# Variants of a nanobody against a GIY-YIG domain protein

The target is a GIY-YIG domain-containing protein from the Patescibacteria group.

Target sequence: MYYVYLLKSVRKPERIYIGSTKDLKKRLQEHNSNKSHFTKNYSPWELIYYEAYKSEKDARVRESKLKQHGKGKQELKKRLLFSLQKGAG

Starting nanobody, numbered sequentially rather than by an antibody scheme: QVQLVESGGGLVQAGGSLRLSCAASGFTSSVMLLAWFRRAPGKEREFVAAITVIGGTTFYTDSVKGRFTISRDHAKNTVSLQMNSLRPEDTAVYYCAAEAVYDDNPFSTYYWGQGTRVTVSA

All structures and binding outcomes here are computed predictions, not measurements.

## Mutant 1: Thr52Asn

Is Thr52Asn, in the binder's CDR2, bad news for binding?

Prediction: Neither good nor bad. Thr52 only grazes target Asn32, whereas the longer asparagine hydrogen-bonds to that residue's backbone. The new bond may simply replace one with water, leaving little net gain. The starting sequence remains the working design.

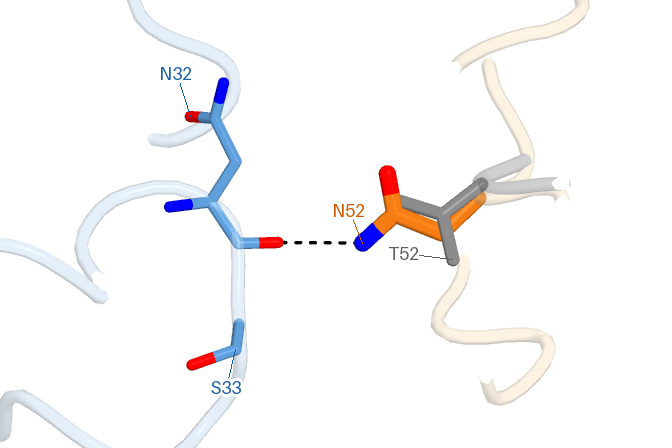
Thr52Asn beside target Asn32 and Ser33, with the old side chain gray, the new one orange and target residues blue. Dashes in these pictures mark polar contacts in a single prediction; some don't hold up in repeat predictions, and the text doesn't count them.

## Mutant 2: Tyr110Pro

Does Tyr110Pro, in CDR3, make the binder stickier to the target?

Prediction: No, it is expected to be far less sticky. Tyr110 lightly touches target Val10 and Glu46, and with proline the binder cannot be placed reliably. Proline removes the aromatic ring and constrains the backbone, either of which could upset the loop. Tyrosine stays.

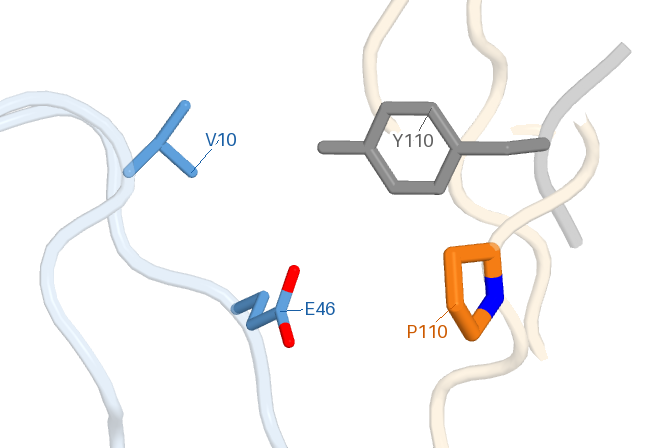
Tyr110Pro with target Val10 and Glu46.

## Mutant 3: Tyr110Trp

How does Tyr110Trp rate as an edit to the binder?

Prediction: Most likely beneficial, and by a wide margin. Where tyrosine made glancing contact, tryptophan lies against target Val10, Ala88 and Gly89 and hydrogen-bonds to target Glu46. Its broad ring plausibly helps by covering these small nonpolar residues. Elsewhere, binder Phe37 loses its contact with target Val10, and binder Glu99 comes close to the similarly charged target Glu46. Trp110 enters the working design.

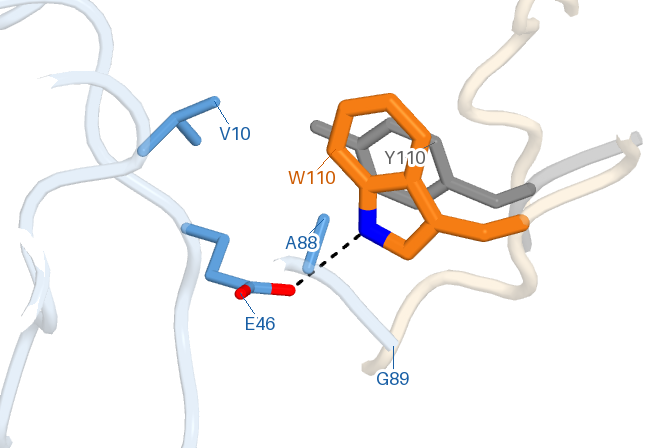
Tyr110Trp with target Val10, Glu46, Ala88 and Gly89.

## Mutant 4: Trp110Ile

Would the binder bind better or worse after Trp110Ile?

Prediction: Far worse, as modelled. Tryptophan's packing and hydrogen bond give way to a complex with no dependable arrangement. Hydrophobicity alone seems insufficient here, perhaps because a branched side chain cannot cover the surface as a flat ring does. Trp110 is kept.

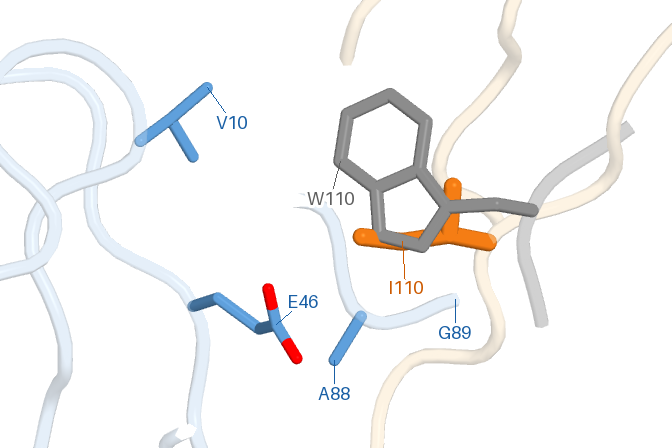
Trp110Ile with target Val10, Glu46, Ala88 and Gly89.

## Mutant 5: Phe107Tyr

What impact does Phe107Tyr, in the binder's CDR3, have on binding strength?

Prediction: Computed strength is essentially unaffected. Phenylalanine rests along the target stretch from Leu47 to Tyr50, while the more polar tyrosine keeps only Tyr50. Other shifts may compensate: binder Met32 and Val101 meet target Lys25, binder Phe37 regains target Val10, and binder Glu99 no longer sits close to target Glu46. The edit is not carried forward.

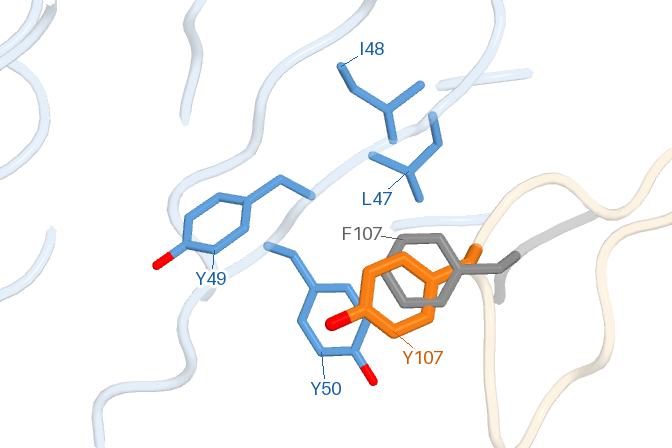
Phe107Tyr with target Leu47, Ile48, Tyr49 and Tyr50.

## Mutant 6: Thr57Arg

How does the CDR2 mutant Thr57Arg bind compared with the working design?

Prediction: It is expected to bind about as tightly. In the working design, Thr57 skims target Asn32, Ser33 and Asn34. Arginine hydrogen-bonds to the target's Asn32 backbone and to Asn34, which it also leans on, while binder Phe47 loses contact with target Pro44. Ordering such a flexible side chain may cost what the bonds return. Thr57 stays.

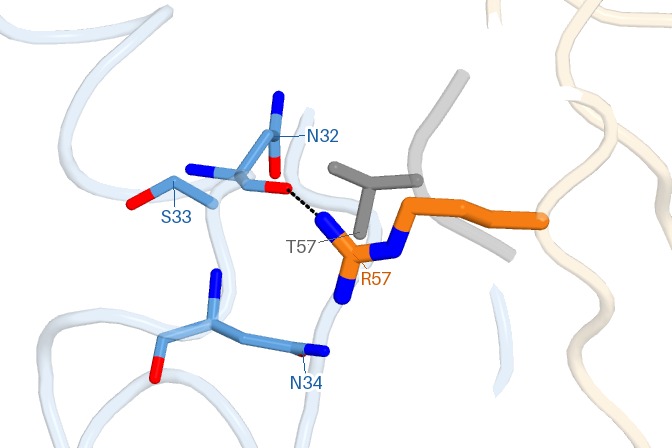
Thr57Arg with target Asn32, Ser33 and Asn34.

## Mutant 7: Phe59Met

Is Phe59Met, in the binder's CDR2, bad news for binding?

Prediction: No, nor is it good news. Methionine preserves the ring's contacts with target Ser43 and Pro44 but not Asn32. On the binder, Asp62 gains a salt bridge to target Lys12, Thr57 settles against target Asn34, and Phe37 picks up target Val10 as Trp110 lets it go. These exchanges appear to cancel, and Phe59 is retained.

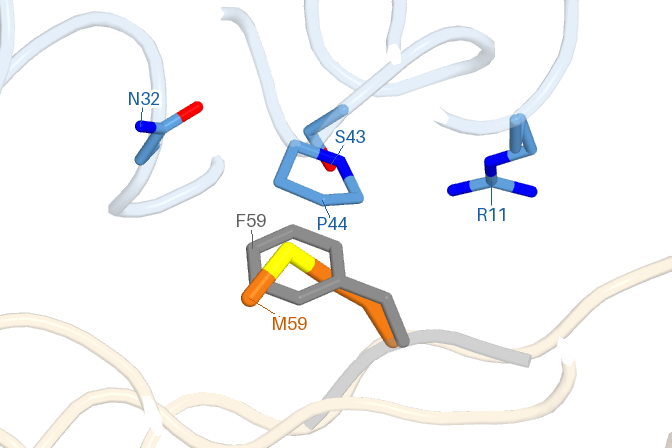
Phe59Met with target Arg11, Asn32, Ser43 and Pro44.

## Mutant 8: Glu99Met

Does Glu99Met, in CDR3, make the binder stickier?

Prediction: Yes, it is modelled as stickier. Glu99 holds a negative charge near the target's negative Glu46. Methionine is similar in length but neutral, and rests against that residue, so relief of repulsion is a likely explanation. Binder Met32 and Phe37 also gain contacts with target Leu28 and Val10 respectively, and the backbone of binder Val101 hydrogen-bonds to target Lys25. Met99 joins Trp110 in the working design.

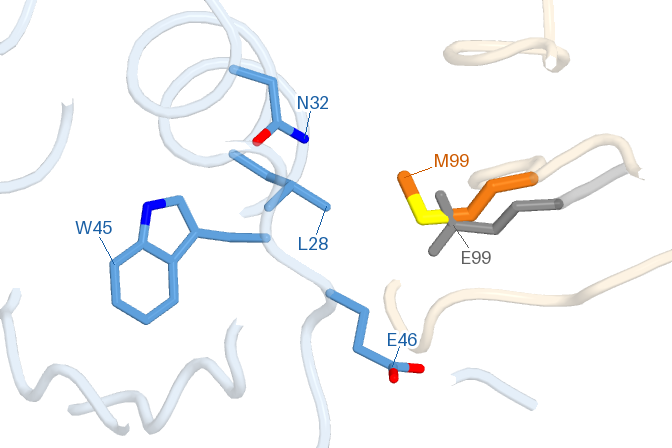
Glu99Met with target Leu28, Asn32, Trp45 and Glu46.

## Mutant 9: Met32His

How does Met32His, in CDR1, rate as an edit to the binder?

Prediction: Neutral, most likely. Methionine lies against Leu28 and Gln29 on the target helix. Histidine keeps Gln29 and trades Leu28 for a hydrogen bond to target Asn32, while binder Val101 loses its bond to target Lys25. Polar and nonpolar contacts seem to serve similarly here. Met32 stays.

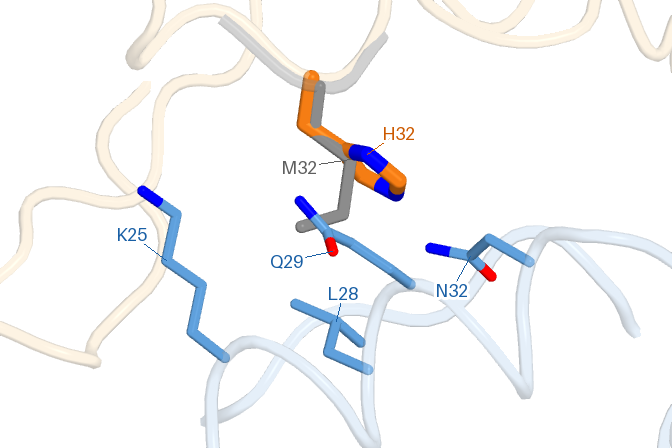
Met32His with target Lys25, Leu28, Gln29 and Asn32.

## Mutant 10: Thr57Ser

Would the binder bind better or worse after Thr57Ser?

Prediction: Neither, as binding is expected to be similar. Threonine now sits against target Asn34, and serine, a methyl group smaller, hydrogen-bonds to it instead. The methyl appears dispensable beside this polar loop. The working design is unchanged.

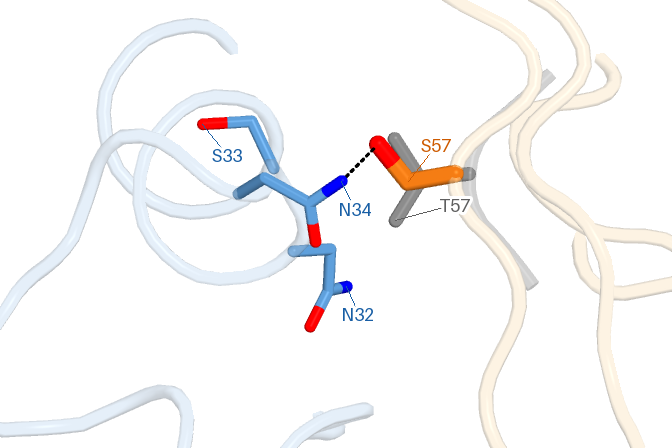
Thr57Ser with target Asn32, Ser33 and Asn34.

## Mutant 11: Trp110Phe

What does Trp110Phe do to the binder's binding strength?

Prediction: Modelled strength stays about the same. Phenylalanine gives up target Val10 and the hydrogen bond to target Glu46, but presses against Glu46 and still covers Ala88 and Gly89. This suggests that an aromatic face reaching those last residues matters more than the hydrogen bond. Trp110 remains.

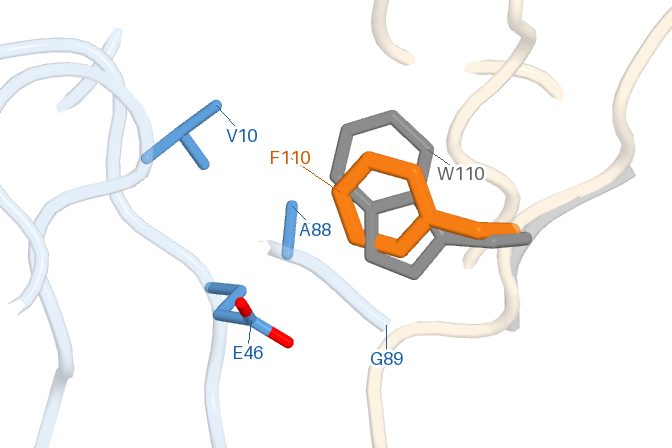
Trp110Phe with target Val10, Glu46, Ala88 and Gly89.

## Mutant 12: Asp103Ser

How does the CDR3 mutant Asp103Ser bind relative to the working design?

Prediction: Its computed binding is much the same. Aspartate forms a salt bridge with target Lys25, whereas serine makes no lasting contact with the target. A charge pair can be worth little when water solvates both partners well, which may apply here. Asp103 is kept.

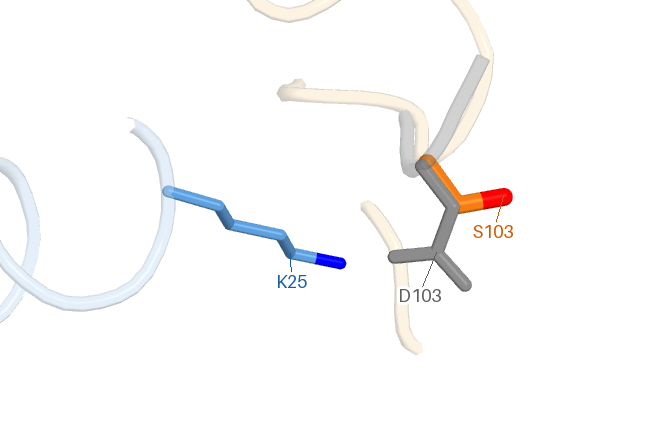
Asp103Ser with target Lys25.

## Mutant 13: Thr57Asn

Is Thr57Asn bad news for the binder's hold on the target?

Prediction: No, it is expected to make little difference. Threonine's packing against target Asn34 becomes a hydrogen bond from the new amide. Arginine, serine and asparagine all bond to that residue without benefit, suggesting a tolerant position. Thr57 stays.

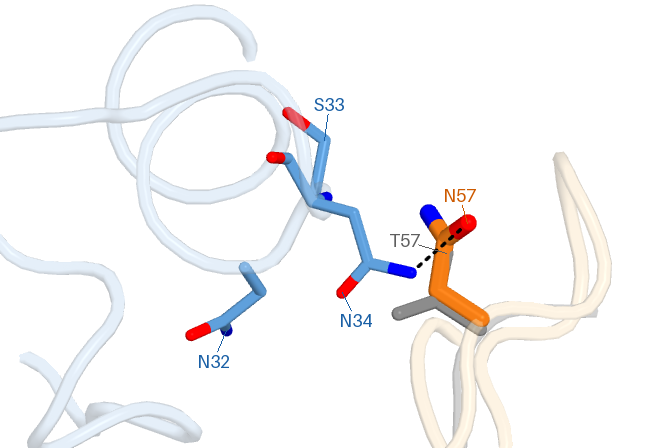
Thr57Asn with target Asn32, Ser33 and Asn34.

## Mutant 14: Ser30Gln

Does Ser30Gln, in CDR1, make the binder stickier?

Prediction: No, it is modelled as about equally sticky. Serine only brushes target Lys25, and glutamine does no more despite its reach. The position probably lies at the rim of the interface, and the edit is set aside.

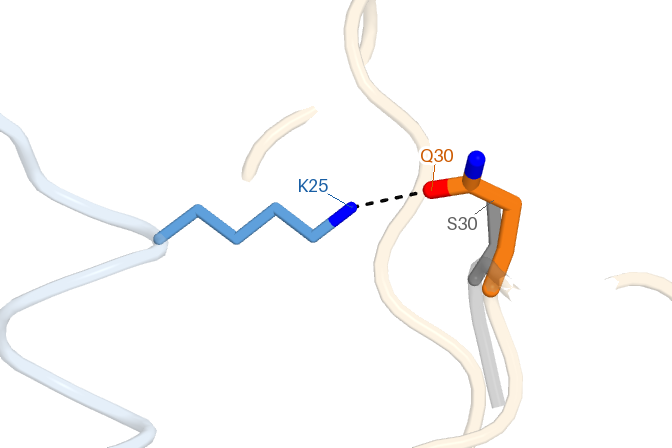
Ser30Gln with target Lys25.

## Mutant 15: Phe107Val

How does Phe107Val rate as an edit to the binder?

Prediction: Beneficial, most likely. Valine keeps phenylalanine's contacts with target Ile48 and Tyr50 but drops Leu47 and Tyr49, and binder Val101 loses its backbone bond to target Lys25. These losses do not explain the gain. One possibility is that a compact nonpolar side chain lets CDR3 sit more comfortably against the target strand. Val107 enters the working design.

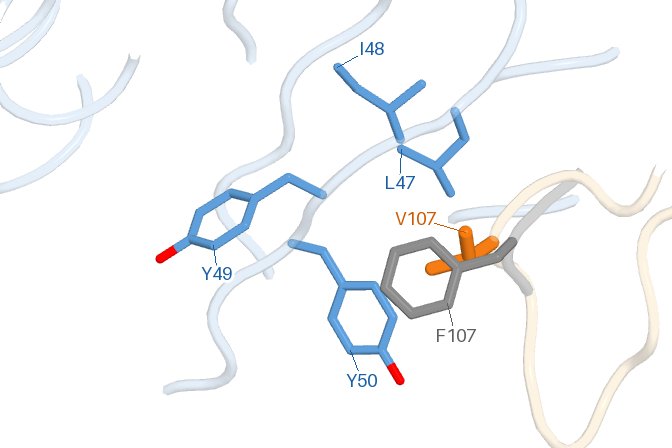
Phe107Val with target Leu47, Ile48, Tyr49 and Tyr50.

## Mutant 16: Met32Gln

Would the binder bind better or worse after Met32Gln?

Prediction: Neither, with similar binding expected. Glutamine keeps methionine's contact with target Gln29, loses target Leu28 and hydrogen-bonds to the backbone of target Lys25. Binder Trp110 also settles against target Glu46. As with histidine, swapping packing for a polar bond seems an even trade. Met32 is retained.

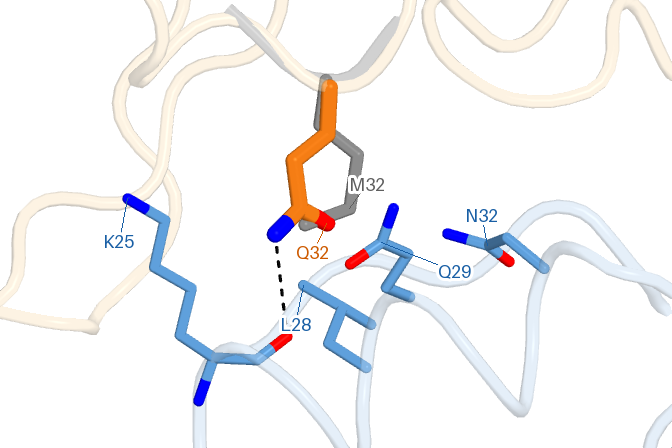
Met32Gln with target Lys25, Leu28, Gln29 and Asn32.

## What this target wants from a binder

The best design overall is mutant 15, which carries Glu99Met, Phe107Val and Tyr110Trp. It is predicted to bind far better than the start, with a confidently modelled interface.

Final sequence: QVQLVESGGGLVQAGGSLRLSCAASGFTSSVMLLAWFRRAPGKEREFVAAITVIGGTTFYTDSVKGRFTISRDHAKNTVSLQMNSLRPEDTAVYYCAAMAVYDDNPVSTWYWGQGTRVTVSA

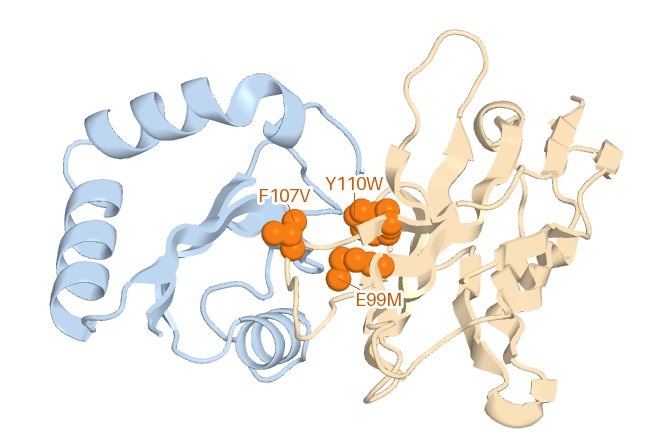
The final complex, with the target pale blue, the binder pale orange and the side chains of Met99, Val107 and Trp110 as orange spheres.

The predictions respond most to the binder's CDR3. At position 110 they favor an aromatic ring that reaches target Ala88 and Gly89, with tryptophan and phenylalanine about equal. At 99 they favor neutral methionine beside target Glu46, and at 107 compact valine over an aromatic ring against target Ile48 and Tyr50.

Several unedited binder residues support the modelled interface, though their individual importance is untested. Ser108 hydrogen-bonds to the backbone of target Leu47, Pro106 meets target Leu24 and Tyr50, and Leu33 touches target Pro44. From the framework, Phe37, Phe47 and Trp112 together cover target Val10, Arg11, Pro44 and Ala88.

Binder positions 30, 32, 52, 57, 59 and 103 tolerate the edits tried. Extra hydrogen bonds around target Asn32 and Asn34 bring no predicted gain, and the salt bridge to target Lys25 appears dispensable. The predictions favor avoiding a negative charge at binder position 99 and, above all, proline or isoleucine at 110, where tyrosine also falls well short of tryptophan.